The target was an HTH merR-type domain-containing protein from Bacillales.

Target sequence: MKIGQFIKEVETTKDTVRHYEALHLLQPAWENTHRIYGQKEVEDFFVIKEMQSFGLSLTDIQALFHLKRQNGCGNPTLIEGVMTKLEDMREKIEEEEKQIQRKKHQLTETMQAIHLLAGDKNANL

Starting minibinder: MTKEELIKAYEETKKALEEFVKAFREVVEELIKKYGSLPKVKRRFHLFFWVYEGMVEGYERELEELKKQIQ

Predicted starting complex, target first:
């Protein structure tokens, strides 16, 4: 399919598709004077989006696509690379969760202190 | 193990991976049909299939190289 149909099918923009092509993440075939997008490009688009949704940078995603394109029996380097990136991201998310819980606790304590000030004043009036 | 025996083993391994991925994709598609309104189900498996595709591609490249060496 041509880019106009591809954009509609994967629900994206022309700028996003061109950006991914410039990064060599999407590599559509040429038919004479235009690019042709097939099922492989659809699947690659969605895997790029899924990797981004985990918090991986485009630089990380480029490195993983490079590993996928390397030679090797079953490509254990790709498996190790993917697992390393996902584990690193999980650790970052877990640390952010701890920080959010600490902020939530601090806010709750502040709200309780303010409530005590307001409650004493209102209860006597 | 001869190069011919190694080629046969890699071809069988690649075929087994392809058959597994096909069967699992069918299961995922059935889950999407039943539960496709649940965003978590629809969007979880692209990386999984992409990794398996990379494994198959790795065997394909190795097979191509070995076959060149046999003549």
């Amino acid at each position: 399919m041509k880019i106009g149909q591809f954009i509609k099918e994967v629900e994206t923009t022309k700028d996003t598709v061109r950006h991914y092509e410039a990064l060599h993440l999407l590599q559509p075939a040429w038919e004479n004077t235009h690019r042709i997008y097939g099922q492989k490009e659809v699947e690659d688009f969605f895997v790029i989006k899924e990797m981004q949704s985990f918090g991986l940078s485009l630089t990380d995603i480029q490195a993983l696509f490079h590993l996928k394109r390397q030679n090797g029996c079953g490509n254990p380097t790709l498996i190790e690379g993917v697992m390393t990136k996902l584990e690193d991201m999980r650790e970052k998310i877990e640390e952010e969760e701890k920080q959010i819980q600490r902020k939530k606790h601090q806010l709750t304590e502040t709200m309780q202190a303010i409530h005590l000030l307001a409650g004493d004043k209102n209860a006597n009036l | 193990m001869t190069k011919e025996e190694l080629i046969k083993a890699y071809e069988e391994t690649k075929k087994a991976l392809e058959e597994f991925v096909k069967a699992f994709r069918e299961v995922v598609e059935e889950l999407i049909k039943k539960y496709g309104s649940l965003p978590k189900v629809k969007r979880r498996f692209h990386l999984f299939f992409w990794v398996y595709e990379g494994m198959v591609e790795g065997y394909e490249r190795e097979l191509e190289e070995l076959k060149k060496q046999i003549q």

All structures and binding effects here were computed, not measured, and could be mistaken.

The first trial was E19D, in which recognition of the target was predicted to be about equal to that of the parent sequence (the best design so far). Neither side chain at this position in the binder's first helix kept a contact with the target, so shortening it left the interface little to respond to. The mutation was not kept.

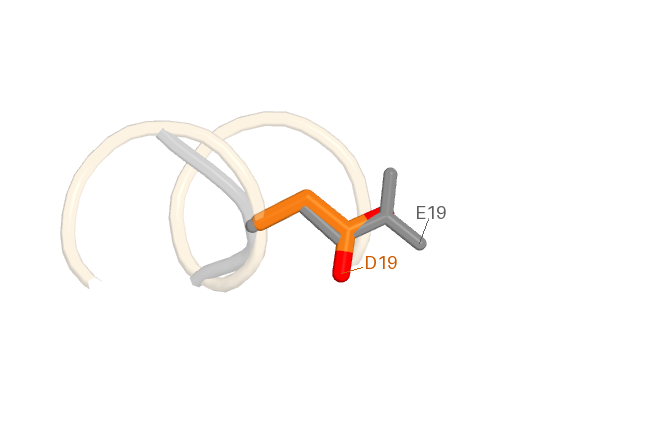
E19D, with no target residue near enough to draw; in close-ups the old side chain is gray, the new one orange and target residues blue. Here and below, any dashes link polar atoms that lie close in one sampled model; the text counts only contacts that most of the models share.

Variant L17M/E19D behaved as a compromised binder in the model and was dropped. Neither position touched the target consistently, before or after. Elsewhere, the backbone hydrogen bond with target E50 passed from binder H46 to R44, and binder E57 lost its salt bridge to target K68. Since E19D alone had been neutral, L17M was the likelier cause, perhaps through altered packing within the binder.

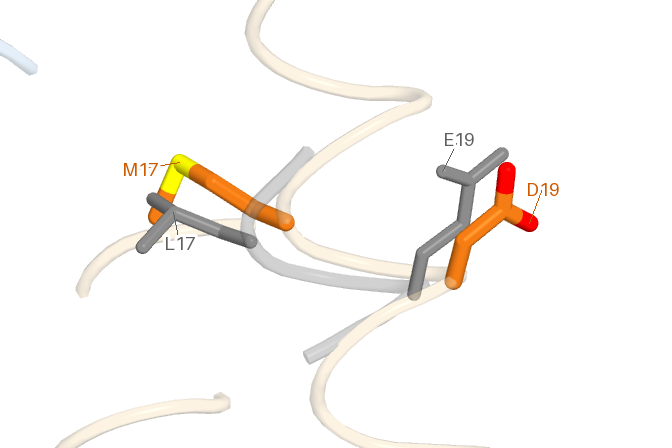
L17M/E19D, with no target residue close enough to appear.

In silico, W50F/R61K lowered affinity sharply, leaving no reliable binding pose. W50, in the binder's third helix, had nestled among target V47, M51, L64, F65, K68 and L78, while R61, farther along that helix, had hydrogen-bonded to the backbone of target K68. Phenylalanine may have been too small for this largely hydrophobic pocket, but the two mutations were not separated here. Both were discarded.

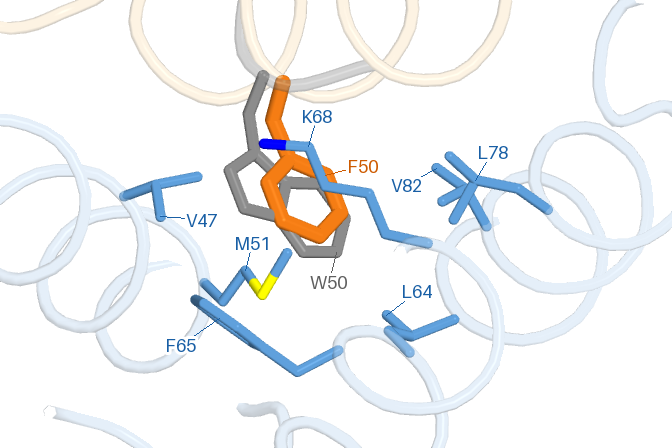
W50F amid target V47, M51, L64, F65, K68, L78 and V82.

One would expect the W50I/M55H variant, compared with the parent sequence, to bind far more weakly. No dependable complex emerged, and the parent stayed. Isoleucine offered the pocket a short, branched chain in place of a broad ring, and histidine brought polarity to where binder M55 had met target G74 and I79. Either could have undermined hydrophobic packing.

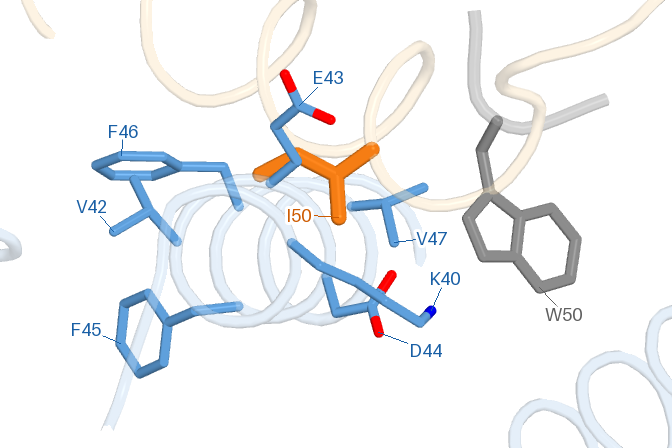
W50I, with the variant overlaid on the earlier design's pose and target K40 and V42 through V47 drawn.

R44Y/W50I vs. the parent sequence: much weaker by prediction, again without a trustworthy pose, and not retained. R44, in the binder's second helix, had only grazed target E50. That made the loss of the well-embedded tryptophan the more plausible cause, especially as it was common to all the variants that had lost their pose.

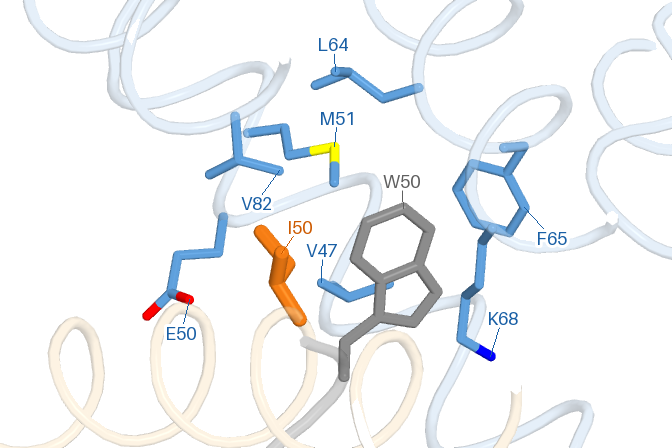
W50I in the variant superimposed on the earlier pose, with target V47, E50, M51, L64, F65, K68 and V82.

E53D could be thought of as a roughly neutral mutation for predicted binding. Binder E53, in the third helix, had formed a salt bridge with target K68 while lying near the like charges of target E43 and D44. The shorter aspartate gave up the bridge and moved clear of D44, though not of E43. Lost attraction and reduced repulsion may have cancelled. The parent was unchanged.

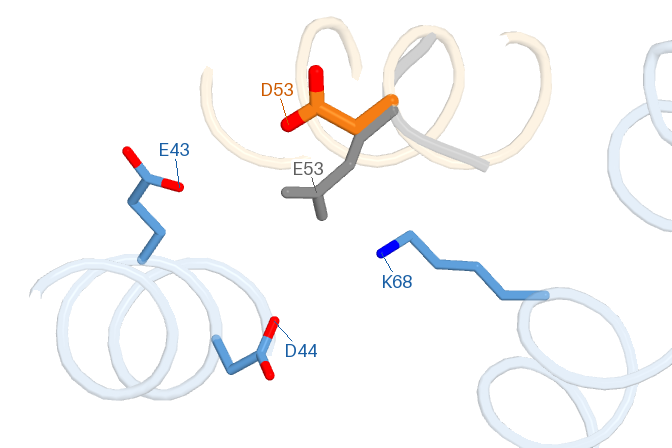
E53D beside target E43, D44 and K68.

In the H46E variant, predicted recognition of the target was poorer than in the parent sequence. H46, in the binder's third helix, had rested against target F46, V47 and E50 and shared a backbone hydrogen bond with E50. Glutamate lost all of this and put a negative charge near target E43, while neighboring binder L47 slipped off target V47, F54 and V82. An acid seemed ill suited to this partly oily, partly acidic surface, so histidine stayed.

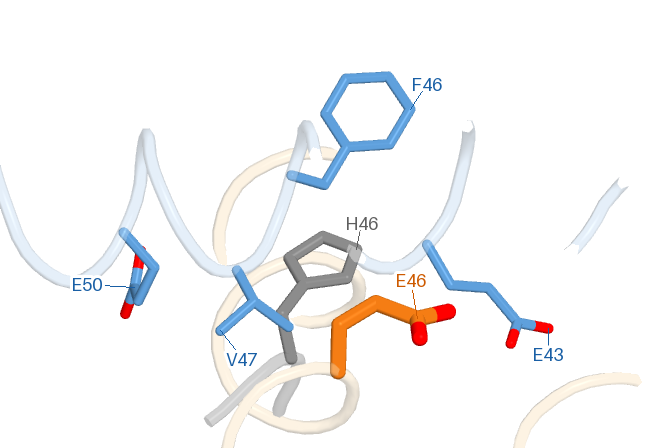
H46E facing target E43, F46, V47 and E50.

Variant R61K was modelled as a compromised binder and set aside. Lysine kept the positive charge but touched only target N71, giving up arginine's hydrogen bond to the K68 backbone and its contacts with R69 and Q70. The salt bridge from binder E57 to target K68 also disappeared. Arginine's broader hydrogen-bonding group apparently helped hold the target's loop in this parent. Still, a pose survived, which pointed to W50F as a major part of the earlier W50F/R61K collapse.

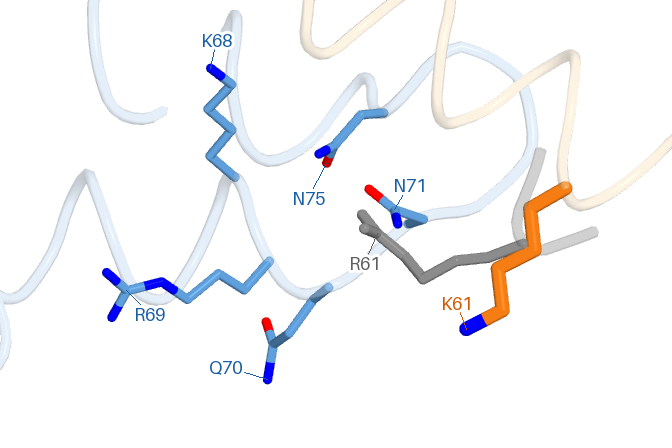
R61K near target K68, R69, Q70, N71 and N75.

In silico, V51A reduced affinity for the target. Binder V51, next to the tryptophan, had leaned on target V82, whereas alanine only brushed target L78 and I79. Binder Y10 also lost touch with target C73. Trimming the side chain probably left this hydrophobic patch underfilled, and valine was kept.

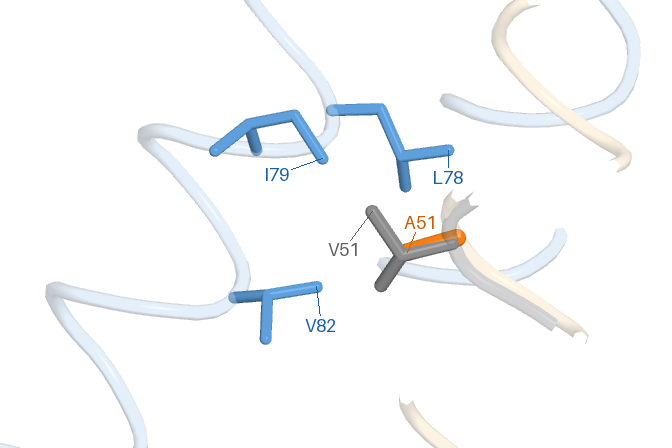
V51A opposite target L78, I79 and V82.

One would expect the G58H variant to bind the target more tightly than the parent sequence. G58, in the binder's third helix, had skimmed target loop residues G72, C73 and G74. Histidine made no persistent contact in this model, while binder Y10 left target C73 and binder L47 left target V47 and M51. The contacts did not explain the gain, although replacing a flexible glycine may have steadied the helix. This variant became the parent.

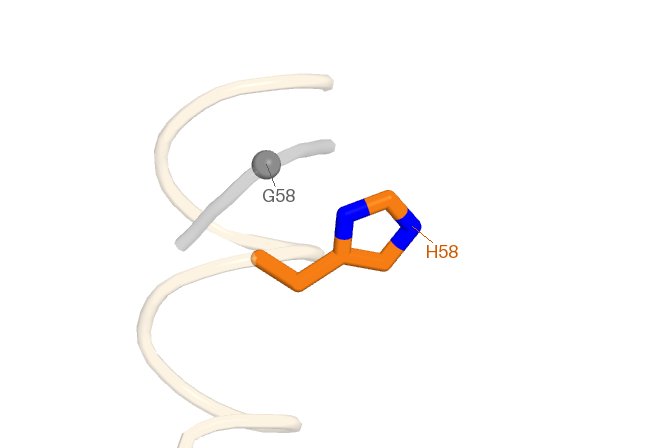
G58H, with the earlier binder overlaid on the variant's pose and no target residue within drawing range.

L47I/E53D vs. the parent sequence: stronger in the prediction, and both mutations were carried forward. Binder L47 had reached target V82 and L86; isoleucine instead settled against target E50, M51 and F54, preserving the backbone hydrogen bond with E50. Position 53 remained near target E43 with either acid. The earlier neutrality of E53D suggested a better fit for the branched isoleucine, but that test had used another parent and L47I was never tried alone.

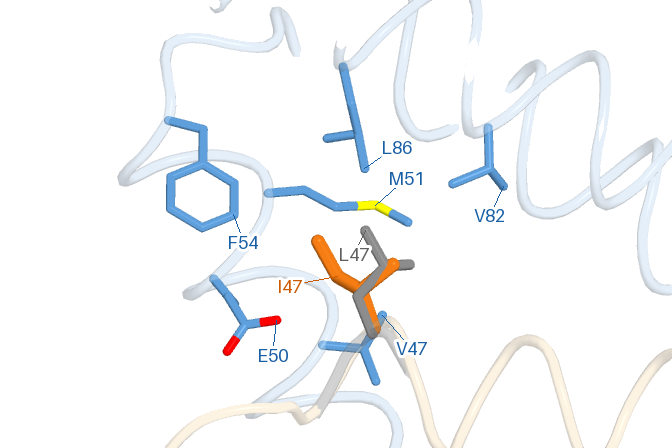
L47I among target V47, E50, M51, F54, V82 and L86.

I47Y/R61V could be thought of as a severe downgrade to predicted binding, with no credible pose remaining. Tyrosine may have been too bulky or polar for the spot isoleucine had occupied by target M51 and F54. Valine's side chain could not reproduce the hydrogen bond that binder R61 had been making to the backbone of target Q70. The blame could not be divided, and neither mutation was kept.

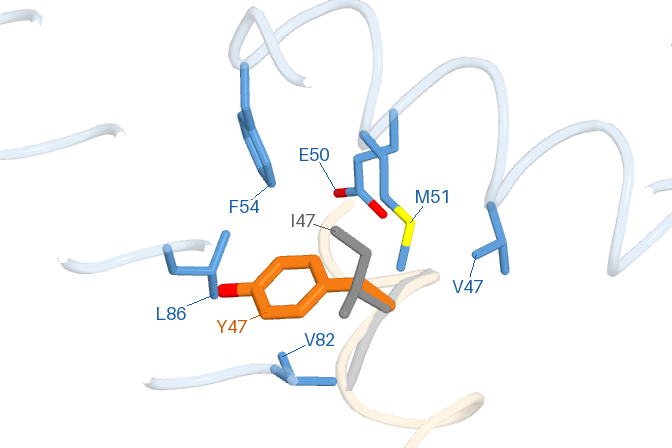
I47Y with target V47, E50, M51, F54, V82 and L86.

In the E57G/R61K/E62D variant, computed recognition of the target was improved over the parent sequence. Position 57 had no lasting contact either way. Binder K61 traded arginine's bond to the target Q70 backbone for contact with N71. Binder D62, unlike the glutamate it replaced, lay against target G72 and hydrogen-bonded to the C73 backbone.

Nearby, binder D53 escaped target E43 and formed a salt bridge with K68, binder H58 bonded to the K68 backbone, and binder M55 reached target T77. The third helix appeared to have seated more closely along the target's loop. No single mutation could be credited, and R61K alone had been unfavorable in an earlier parent. All three were carried forward.

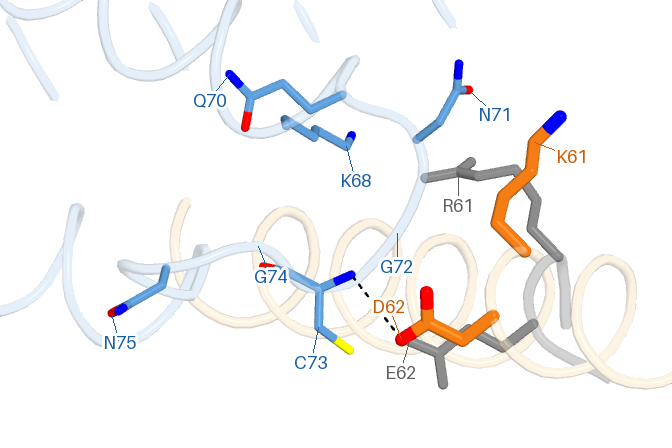
R61K and E62D alongside target K68 and Q70 through N75.

Variant G54D/M55V behaved in the calculations as a compromised binder and was not adopted. Binder G54 had lightly touched target K68 and L78, and aspartate pressed against both, placing a charge beside a leucine. Valine at 55 retained target I79 but lost methionine's reach to T77 and L78. Binder H58 also let go of target K68, and binder F20 of target I79. Crowding at 54, a shortfall at 55, or both could have been responsible.

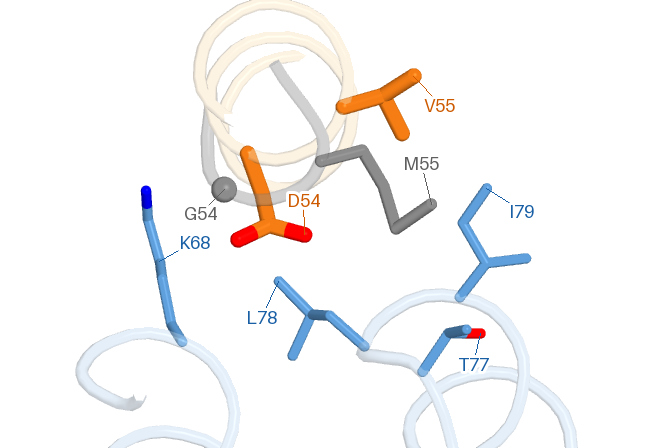
G54D/M55V next to target K68, T77, L78 and I79.

In silico, M55W greatly lowered affinity for the target. Tryptophan still touched target T77 and I79 but lost L78. Binder H58 lost its hydrogen bonds to the backbone of target K68 and Q70, which a new backbone bond between binder W50 and target K68 evidently did not offset. The rigid ring may have pushed the helix out of place where flexible methionine had fitted, so M55 remained.

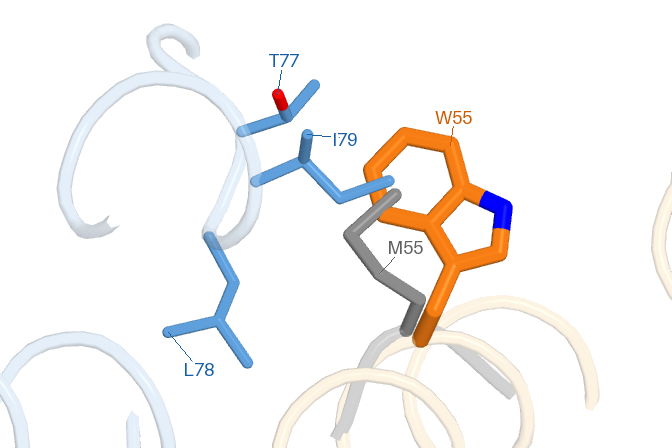
M55W against target T77, L78 and I79.

One would expect the H58Y variant to bind more weakly than the parent sequence. In this parent, binder H58 hydrogen-bonded to the backbone of target L67, K68, Q70 and G72. Tyrosine kept only the bond to L67 and lay against target N71, G72 and L78, while binder Y59 and D62 lost contacts with target C73 and G72, respectively. The compact histidine ring, able to donate and accept hydrogen bonds, seemed the better match for this loop and was retained.

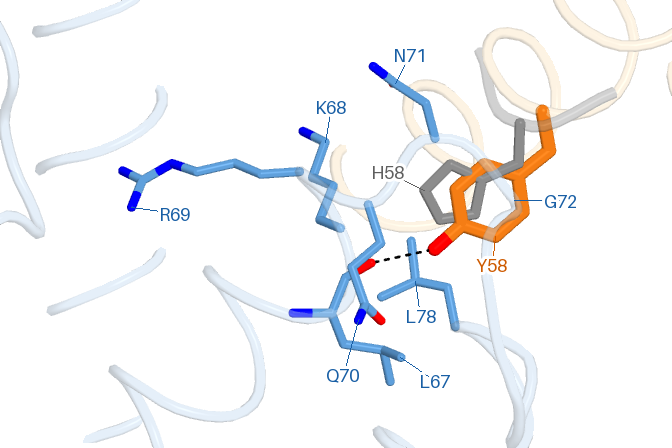
H58Y with target L67 through G72 and L78.

W50Y/D53W vs. the parent sequence: far weaker, as predicted by the model, and rejected. Tyrosine stayed in the pocket and hydrogen-bonded to the backbone of target L64, but lost the nonpolar contacts with L64 and L78. Tryptophan at 53 forfeited the salt bridge to target K68 and found no stable partner. The binder's hold on target C73 also loosened. Poorer pocket filling and the lost charge pair may both have contributed.

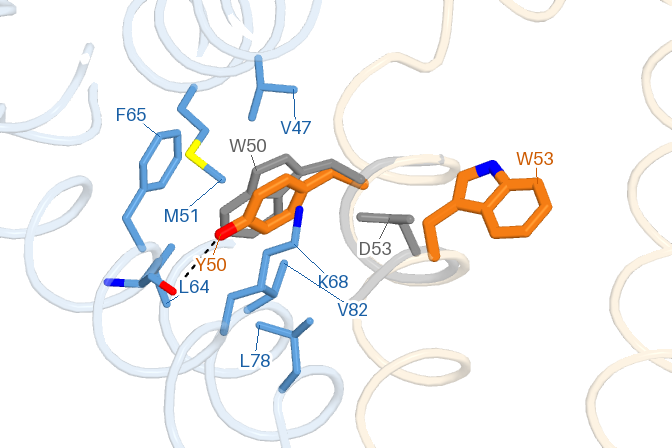
W50Y/D53W with target V47, M51, L64, F65, K68, L78 and V82.

The best design overall carried L47I/E53D/E57G/G58H/R61K/E62D. It was predicted to bind far better than the starting design, with a confidently modelled interface.

Final sequence: MTKEELIKAYEETKKALEEFVKAFREVVEELIKKYGSLPKVKRRFHIFFWVYDGMVGHYEKDLEELKKQIQ

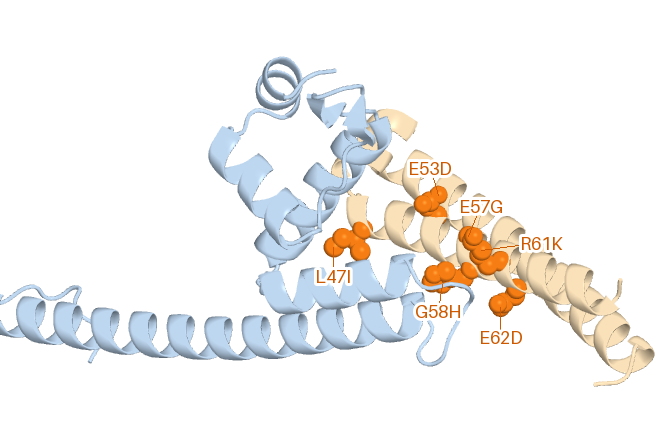
The whole final complex, with the target pale blue, the binder pale orange and side chains that differ from the start as orange spheres.

The predictions favored an interface carried by the binder's third helix, with W50 in the pocket lined by target V47, M51, L64, F65, K68 and L78. Every variant replacing it fared much worse, though each had a second mutation. Around it they favored a non-acidic H46 near target F46 and E50, and moderately sized hydrophobic side chains: I47 by target M51 and F54, V51 by I79 and V82, and flexible M55 across T77 to I79.

Toward the target's loop, the models favored polar partners: D53 paired with target K68, H58 bonded to the backbone between L67 and G72, and D62 bonded to the C73 backbone, with the choice of arginine or lysine at 61 depending on context. They disfavored an acid at 46, alanine at 51 and larger rings at 55 or 58, and, less certainly because these came in combinations, tyrosine at 47, tryptophan at 53 and aspartate at 54.